Reading a nanobody's fit to HxsD

A glutamate on one of the target's helices, with an arginine a turn away and a strand edge alongside, marks this site. The target is the His-Xaa-Ser system protein HxsD from Alphaproteobacteria, possibly just one domain of it, and the binder is a nanobody. All structures and binding verdicts here come from computation, not measurement.

Target sequence: MTNLGGGIVVDFAEGLFAPEAFKRAAYALMARASVTIEPKDGWISCRLAPVGEQDLAALEADFRREVLDQDLRISTERDTEGVRNLILGLAFSRVGSDG

Starting nanobody: QVKLQQSGGGLVQPGGSLRLSCAASESLSSIKKRGWYRQAPGNQRELVATITSRGIINYADSVKGRFTISRDNAKNTVYLQMNNLEPGDTAVYYCNLIIQRDRYSSSYYWGQGTQVTVSS

This is the structural model for those sequences.
């Protein structure tokens, strides 16, 4: 029974982080909480239902940290892919130009 | 660390009174609003009363004049005094704390719930 009692809801403004970051963060914390993610009227609402006894403030802080970490990983993945594609594009252009 | 502990509640006859308490640690310095909600079986959770950090109080129409919300900021505790209880007040009562972490995010801490039963 994952009721609201004894848990936390964290609302983030829509667009603050990549939507996938919330899913990844929820998965990373699945041993400590059951996480439900819902978009609501310009917000992403994350309901954390603790598994067992948890320090709620620590759980919130860890979830927020995980969301940020996952969002940065997603951004890094995109930036690295973009740099790789640019390098390949430049290399391909140089090879084609040189002959 | 932070613990949101509810107390009070129980079984009472119509016309009776109960006082609910909800305590948290001082580490929740960013509390914007504290509130009481209730949920009867088969119903949606409904607002009962709120009090903001500035002392602005709001009550559901169904409890005005009978219920009083108050707080003790030194103890990080919010109270709900319930007088002239009616069978329709039977529900699980939840306290919550609303914390504004920044302009783009908020956190809602929910108590474990306490049963209030008004029965003949």
């Amino acid at each position: 029974m994952t009721n609201l009692g004894g848990g936390i809801v964290v609302d983030f403004a829509e667009g603050l982080f990549a939507p996938e970051a919330f899913k990844r963060a929820a998965y990373a914390l699945m041993a400590r909480a059951s996480v439900t993610i819902e978009p609501k009227d310009g917000w992403i609402s994350c309901r954390l239902a603790p598994v067992g006894e948890q320090d709620l403030a620590a759980l919130e802080a860890d979830f927020r940290r995980e969301v940020l970490d996952q969002d940065l990983r997603i951004s890094t993945e995109r930036d690295t892919e973009g740099v790789r594609n640019l390098i390949l594009g430049l290399a391909f252009s140089r090879v084609g130009s040189d002959g | 660390q932070v613990k949101l502990q509810q107390s009070g509640g129980g079984l009472v006859q119509p016309g009776g009174s109960l006082r609910l308490s909800c305590a948290a640690s001082e580490s929740l310095s960013s509390i914007k609003k504290r509130g009481w909600y209730r949920q009867a079986p088969g119903n949606q959770r409904e607002l009962v009363a709120t009090i903001t950090s500035r002392g602005i109080i709001n009550y559901a129409d169904s409890v005005k004049g009978r219920f009083t919300i108050s707080r003790d900021n030194a103890k990080n505790t919010v109270y709900l005094q319930m007088n002239n209880l009616e069978p329709g007040d039977t529900a699980v009562y939840y306290c919550n704390l609303i914390i504004q972490r920044d302009r783009y995010s908020s956190s809602y801490y929910w108590g474990q719930g306490t049963q209030v039963t008004v029965s003949s």

Numbering runs sequentially along each chain and follows no antibody scheme. At the outset, the nanobody's CDR3 loop and the framework after it form backbone hydrogen bonds along the target from Gly6 to Ala13, while CDR3 side chains reach the target's Glu60 and Arg64. Each candidate carries replacements in the nanobody and is compared with the parent sequence, the best design so far.

Is Ser105His + Ser106Leu predicted to be deleterious to binding? Yes, severely. In the parent sequence, Ser105 lies against the target's Phe12 and hydrogen-bonds to its Arg64, while Ser106 pairs backbones with its Asp11. The bulkier pair yields no reliable pose, so the cause is unclear.

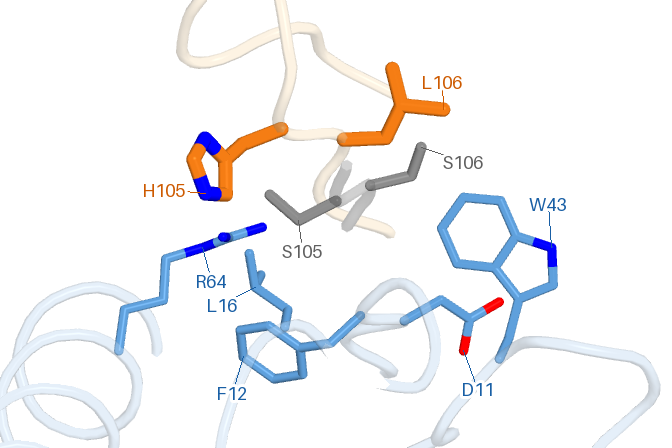
Ser105His + Ser106Leu overlaid on the parent's pose, with old side chains gray, new ones orange and target residues, including Asp11, Phe12 and Arg64, blue. In every panel, a dashed line is a polar contact in that particular model; a bond that most other predictions lack is treated as absent in the text.

Ser105Ile + Tyr108Lys would impair recognition of the target: true? Not true; predicted recognition improves. Ile105 gives up serine's hydrogen bond to the target's Arg64, as does the neighboring Ser107, but touches Leu16 as well as Phe12. Lys108 keeps the backbone bond to the target's Val9 and trades tyrosine's packing for a salt bridge with Asp11. Hydrophobic contact and charge pairing may both help, and both replacements enter the parent sequence.

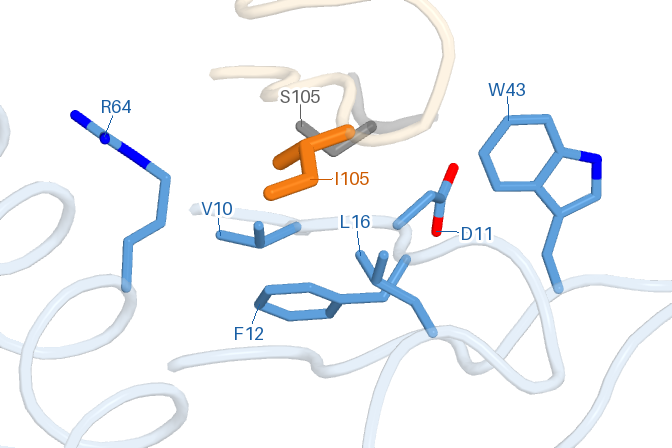
Ser105Ile near the target's Phe12, Leu16 and Arg64.

Is binding expected to be tighter or looser after Arg101Asp + Tyr104Leu? Much looser, with no dependable pose. Arg101 forms a salt bridge with the target's Glu60, despite lying against the like-charged Arg64, and aspartate might be repelled by that glutamate. Leucine also removes the ring that Tyr104 rests on the target's Ala13 and Leu16.

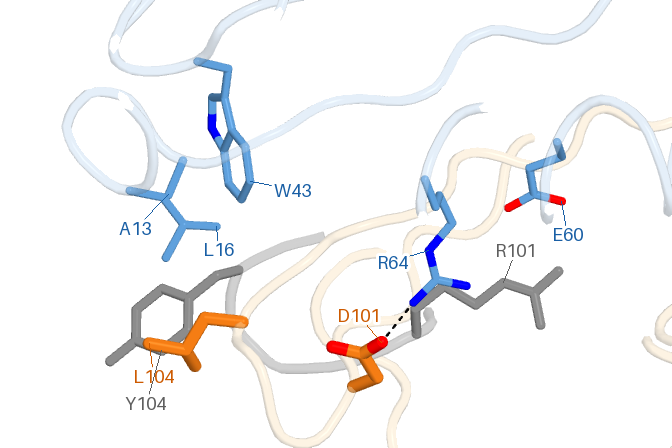
Arg101Asp + Tyr104Leu with the target's Ala13, Leu16, Glu60 and Arg64.

Does Ile98Thr + Ser106Tyr make the modelled nanobody stick better? Yes, it does. Tyr106 retains the backbone bond to the target's Asp11 and adds contact with its Trp43, a broad surface well suited to an aromatic ring. Position 98 has no lasting contact before or after, so tyrosine is the likelier contributor, though it is not tested alone. Both are carried forward.

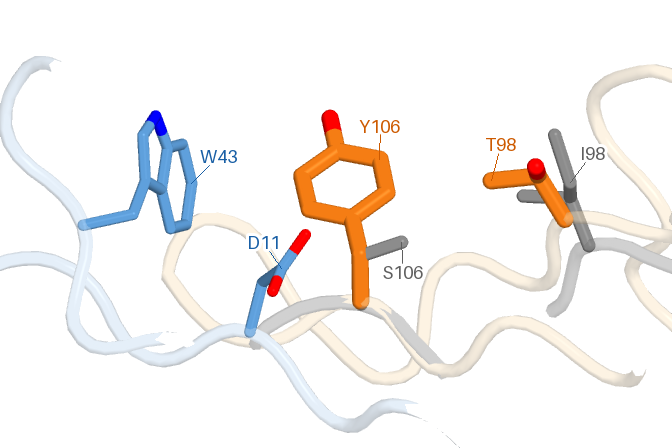
Ile98Thr + Ser106Tyr with the target's Asp11 and Trp43.

Is Ser30Gly + Asp102Ser deleterious to predicted binding? No, it is advantageous. Neither position 30, in CDR1, nor position 102 steadily touches the target in either form. Elsewhere, the nanobody's Val2 gains backbone hydrogen bonds to the target's Asp55 and Leu56. The effect may be indirect, and the contacts do not reveal how it arises. This candidate becomes the parent sequence.

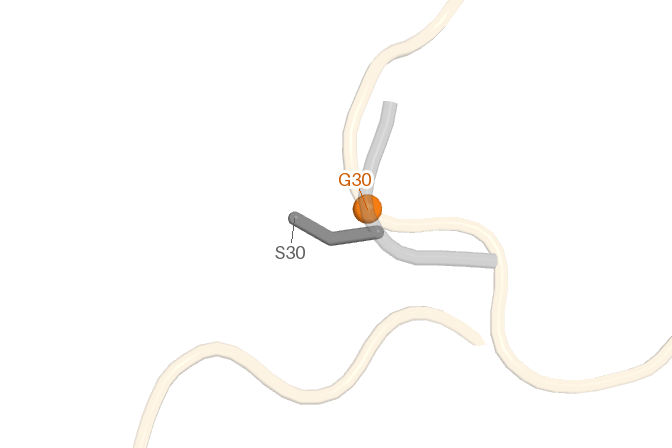
Ser30Gly, with no target residue near enough to be drawn.

Is it true that Ile105Asn + Tyr109Phe would impair recognition? True; predicted recognition falls sharply, and no trustworthy pose emerges. Asparagine puts a polar amide where Ile105 meets the target's Phe12 and Leu16. Tyr109 nestles against the target's Ile8, Leu56, Ala57 and Glu60, and phenylalanine lacks the hydroxyl for its hydrogen bond to Glu60. Either loss could matter.

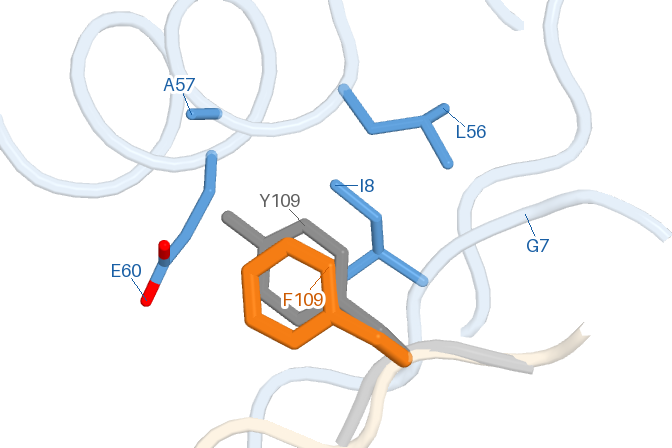
Tyr109Phe beside the target's Ile8, Leu56, Ala57 and Glu60.

Tighter or looser in the model after Arg101Asn + Tyr106Ile? Looser. Asn101 still touches the target's Arg64, but a neutral hydrogen bond replaces the salt bridge to Glu60. Ile106 keeps both the backbone bond to the target's Asp11 and contact with Trp43, and Ile105 now reaches Arg64. The partners survive, which suggests that the charge, the ring or both add something.

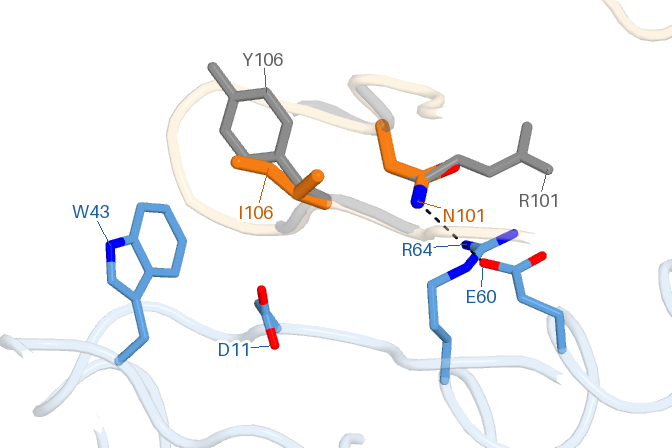
Arg101Asn + Tyr106Ile with the target's Asp11, Trp43, Glu60 and Arg64.

Would you expect Arg101Asn + Ser107Glu to improve the nanobody's hold? No, predicted binding is far worse. Ser107 hydrogen-bonds to the target's Glu60, so glutamate here would set acid against acid just as Arg101's positive charge disappears. The previous candidate keeps a pose with Asn101 and this one has no credible pose, which casts suspicion on Glu107.

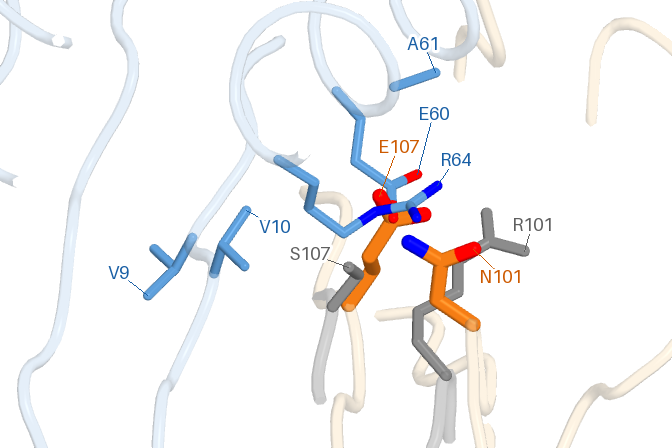
Arg101Asn + Ser107Glu overlaid on the parent's pose, near the target's Val10, Glu60 and Arg64.

Does the model find Arg101Glu + Tyr109Arg deleterious? Yes, strongly, and the pose is uncertain. Glu101 would turn the salt bridge with the target's Glu60 into a clash of like charges. Arg109 could in principle pair with that glutamate, but probably substitutes poorly for a ring beside the target's Ile8 and Leu56.

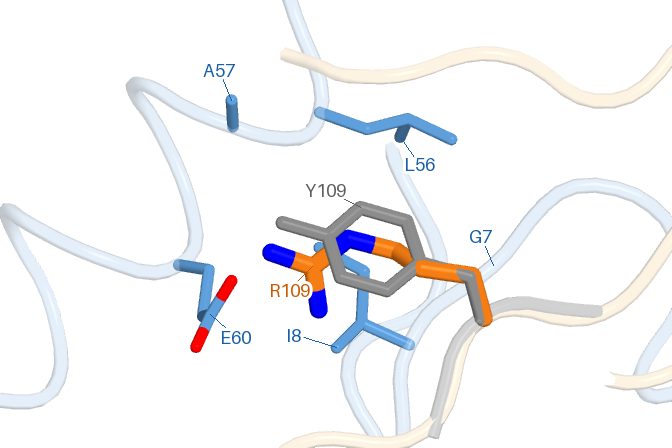
Tyr109Arg overlaid on the parent's pose, beside the target's Ile8, Leu56 and Glu60.

Arg103Tyr + Tyr106Ala would weaken recognition: true or not? True, and by a wide predicted margin. Position 103 only grazes the target's Trp43 with either side chain. Ala106 holds the backbone bond to Asp11 but no longer reaches Trp43, a plausible cost. Val2 also loses its backbone bonds, and Ile105 exchanges the target's Leu16 for Phe17 and Arg64.

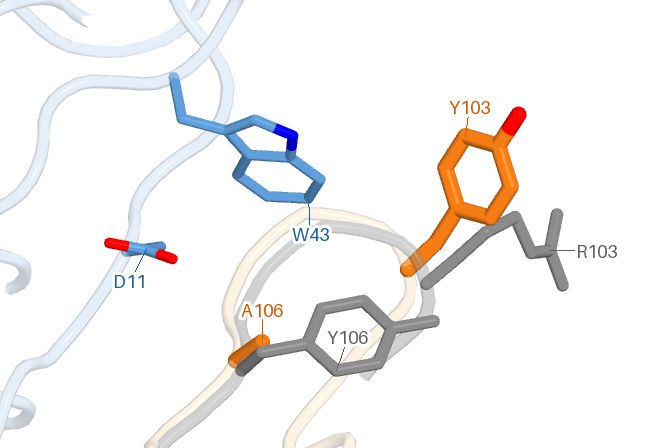
Arg103Tyr + Tyr106Ala with the target's Asp11 and Trp43.

Should Ile105Arg + Tyr109Arg bind more tightly or more loosely? Far more loosely, by prediction, with no settled pose. The parent side chains cover the target's Phe12 and Leu16 at one spot and its Ile8 and Leu56 at the other. Long, charged arginines probably suit these oily patches badly, even with acidic residues nearby.

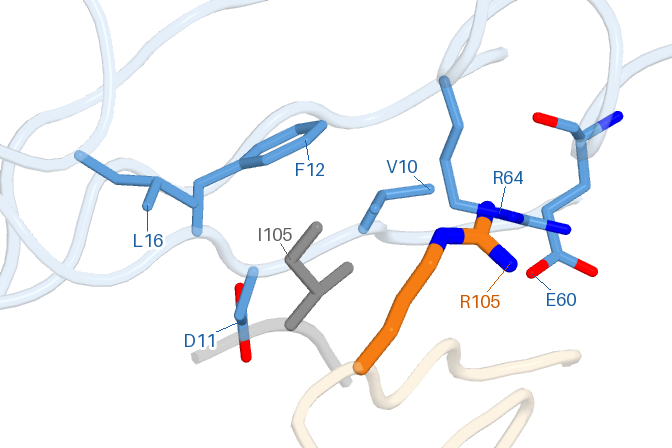
Ile105Arg overlaid on the parent's pose, near the target's Phe12, Leu16 and Arg64.

Does Tyr104Phe + Tyr106Phe make the nanobody stick better? No, computed binding is worse. Both rings keep their backbone bonds and their packing, Phe104 on the target's Ala13 and Leu16 and Phe106 on its Trp43. Ile105 gains the target's Phe17 and Arg64, while Val2 loses its links to Asp55, Leu56 and Ala57. The local contacts do not explain why the hydroxyls should matter.

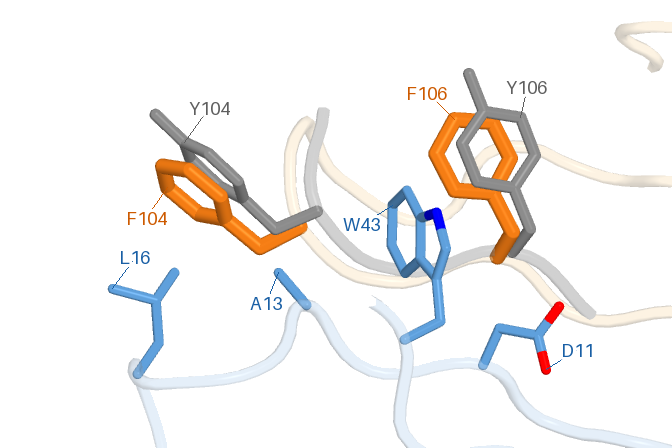
Tyr104Phe + Tyr106Phe with the target's Asp11, Ala13, Leu16 and Trp43.

Is Arg101Gln + Tyr109Asn expected to harm binding? Yes, greatly; the nanobody cannot be placed with confidence. Both parent residues bond to the target's Glu60. Amides can donate hydrogen bonds too, but glutamine lacks arginine's charge, and asparagine is probably too small to cover the target's Ile8, Leu56 and Ala57.

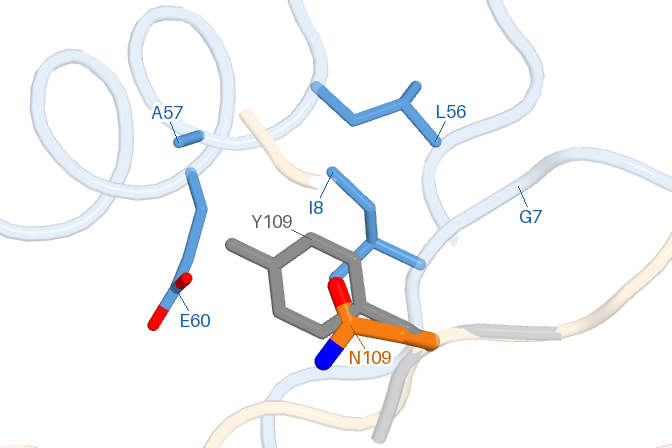
Tyr109Asn overlaid on the parent's pose, beside the target's Ile8, Leu56 and Glu60.

Would it be true to say that Tyr104Glu + Ser107Arg impairs recognition? Yes, the predicted loss is large, and no firm pose remains. Glutamate brings charge to Tyr104's nonpolar seat on the target's Ala13 and Leu16. Arginine complements the target's Glu60 in charge, yet may be too large for serine's place and could be repelled by Arg64.

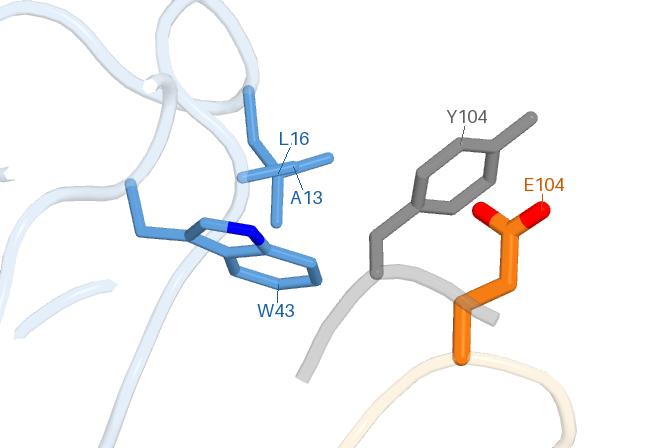
Tyr104Glu overlaid on the parent's pose, near the target's Ala13, Leu16 and Trp43.

Tighter or looser predicted binding after Tyr106Phe + Lys108Trp? Much looser, without a convincing pose. Tryptophan cannot form Lys108's salt bridge with the target's Asp11. Phe106 still reaches the target's Trp43 in an earlier candidate, and the starting design accepts tyrosine at 108, so tryptophan's bulk may add to the cost of the lost charge.

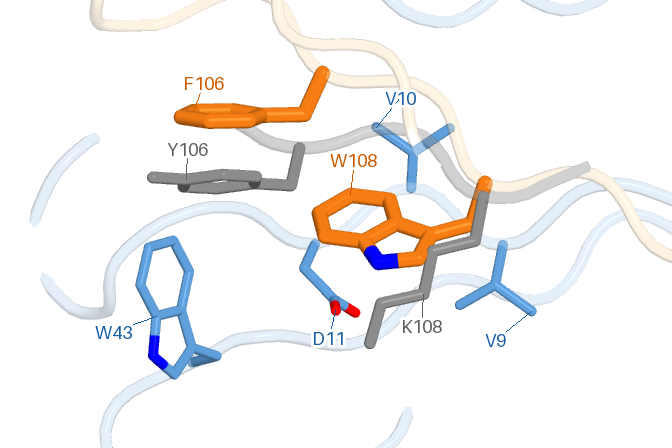
Tyr106Phe + Lys108Trp overlaid on the parent's pose, with the target's Val9, Asp11 and Trp43.

In the model, does Tyr104Phe + Tyr109Gln give a better grip on the target? No, a far worse one, and the placement is unreliable. Phe104 preserves its contacts with the target's Ala13 and Leu16 when paired with Phe106. That points tentatively to Gln109, which lacks a ring to lay against the target's Ile8 and Leu56.

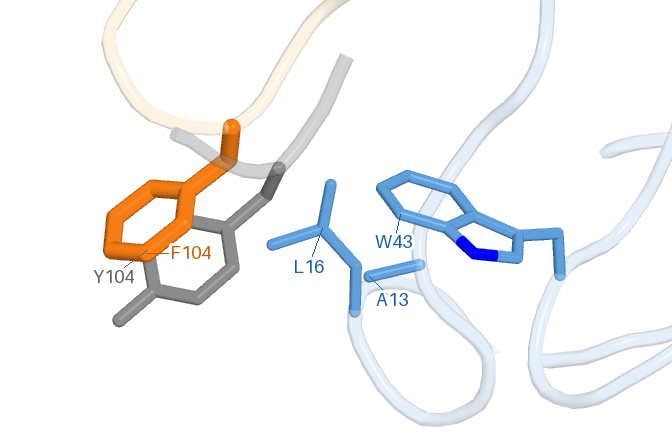
Tyr104Phe overlaid on the parent's pose, near the target's Ala13, Leu16 and Trp43.

Is Tyr104Met + Tyr109Arg deleterious by prediction? Yes, markedly, with no well-defined pose. Methionine is hydrophobic but flexible, and may cover the target's Ala13 and Leu16 less well than tyrosine. Arg109 again removes the ring beside the target's Leu56 and Glu60, and it fares badly with every partner tried.

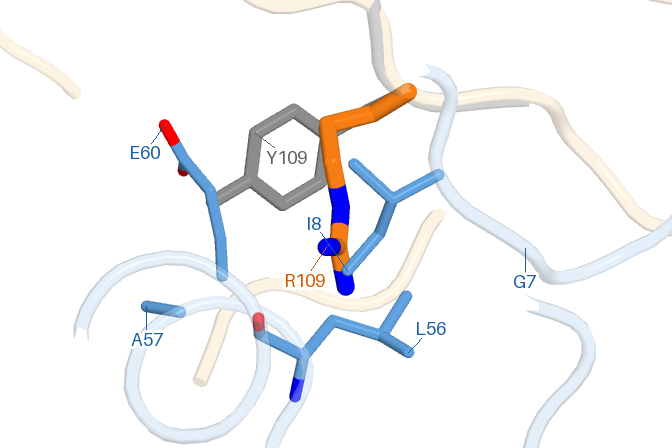
Tyr109Arg overlaid on the parent's pose, beside the target's Ile8, Leu56, Ala57 and Glu60.

The best design overall combines Ser30Gly + Ile98Thr + Asp102Ser + Ser105Ile + Ser106Tyr + Tyr108Lys. Its interface is modelled with confidence, and its predicted binding is far better than the starting nanobody's.

Final nanobody: QVKLQQSGGGLVQPGGSLRLSCAASESLSGIKKRGWYRQAPGNQRELVATITSRGIINYADSVKGRFTISRDNAKNTVYLQMNNLEPGDTAVYYCNLTIQRSRYIYSKYWGQGTQVTVSS

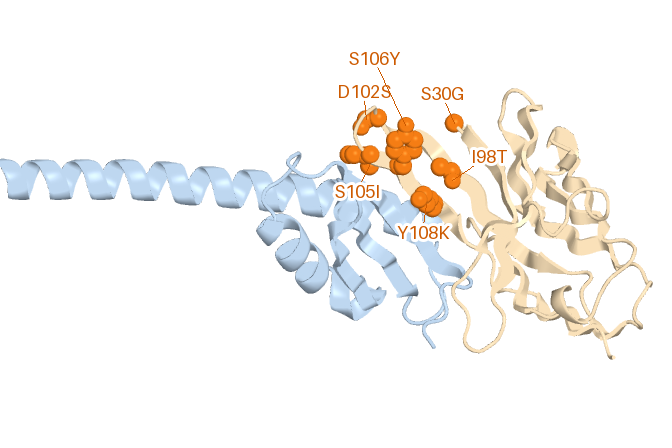
The whole final complex, with the target pale blue, the nanobody pale orange and side chains that differ from the start as orange spheres.

What does HxsD want from a binder? The predictions favor backbone pairing along its strand edge, supplied by nanobody positions 104, 106, 108, 110 and 111, with Val2 bonding near the target's Asp55 and Leu56. Among side chains, they favor tyrosine at 104 for the target's Ala13 and Leu16, hydrophobic isoleucine at 105 for Phe12 and Leu16, tyrosine at 106 for Trp43, and positive lysine at 108 for Asp11. The target's Glu60 is best served by Arg101's charge, a small hydrogen-bonding Ser107, and Tyr109, whose ring also covers Ile8, Leu56 and Ala57.

The predictions disfavor acids facing the target's Glu60, charges on its hydrophobic patches, and giving up the tyrosines, even for phenylalanine. Since every candidate changes two positions, these preferences are inferred from pairs of replacements.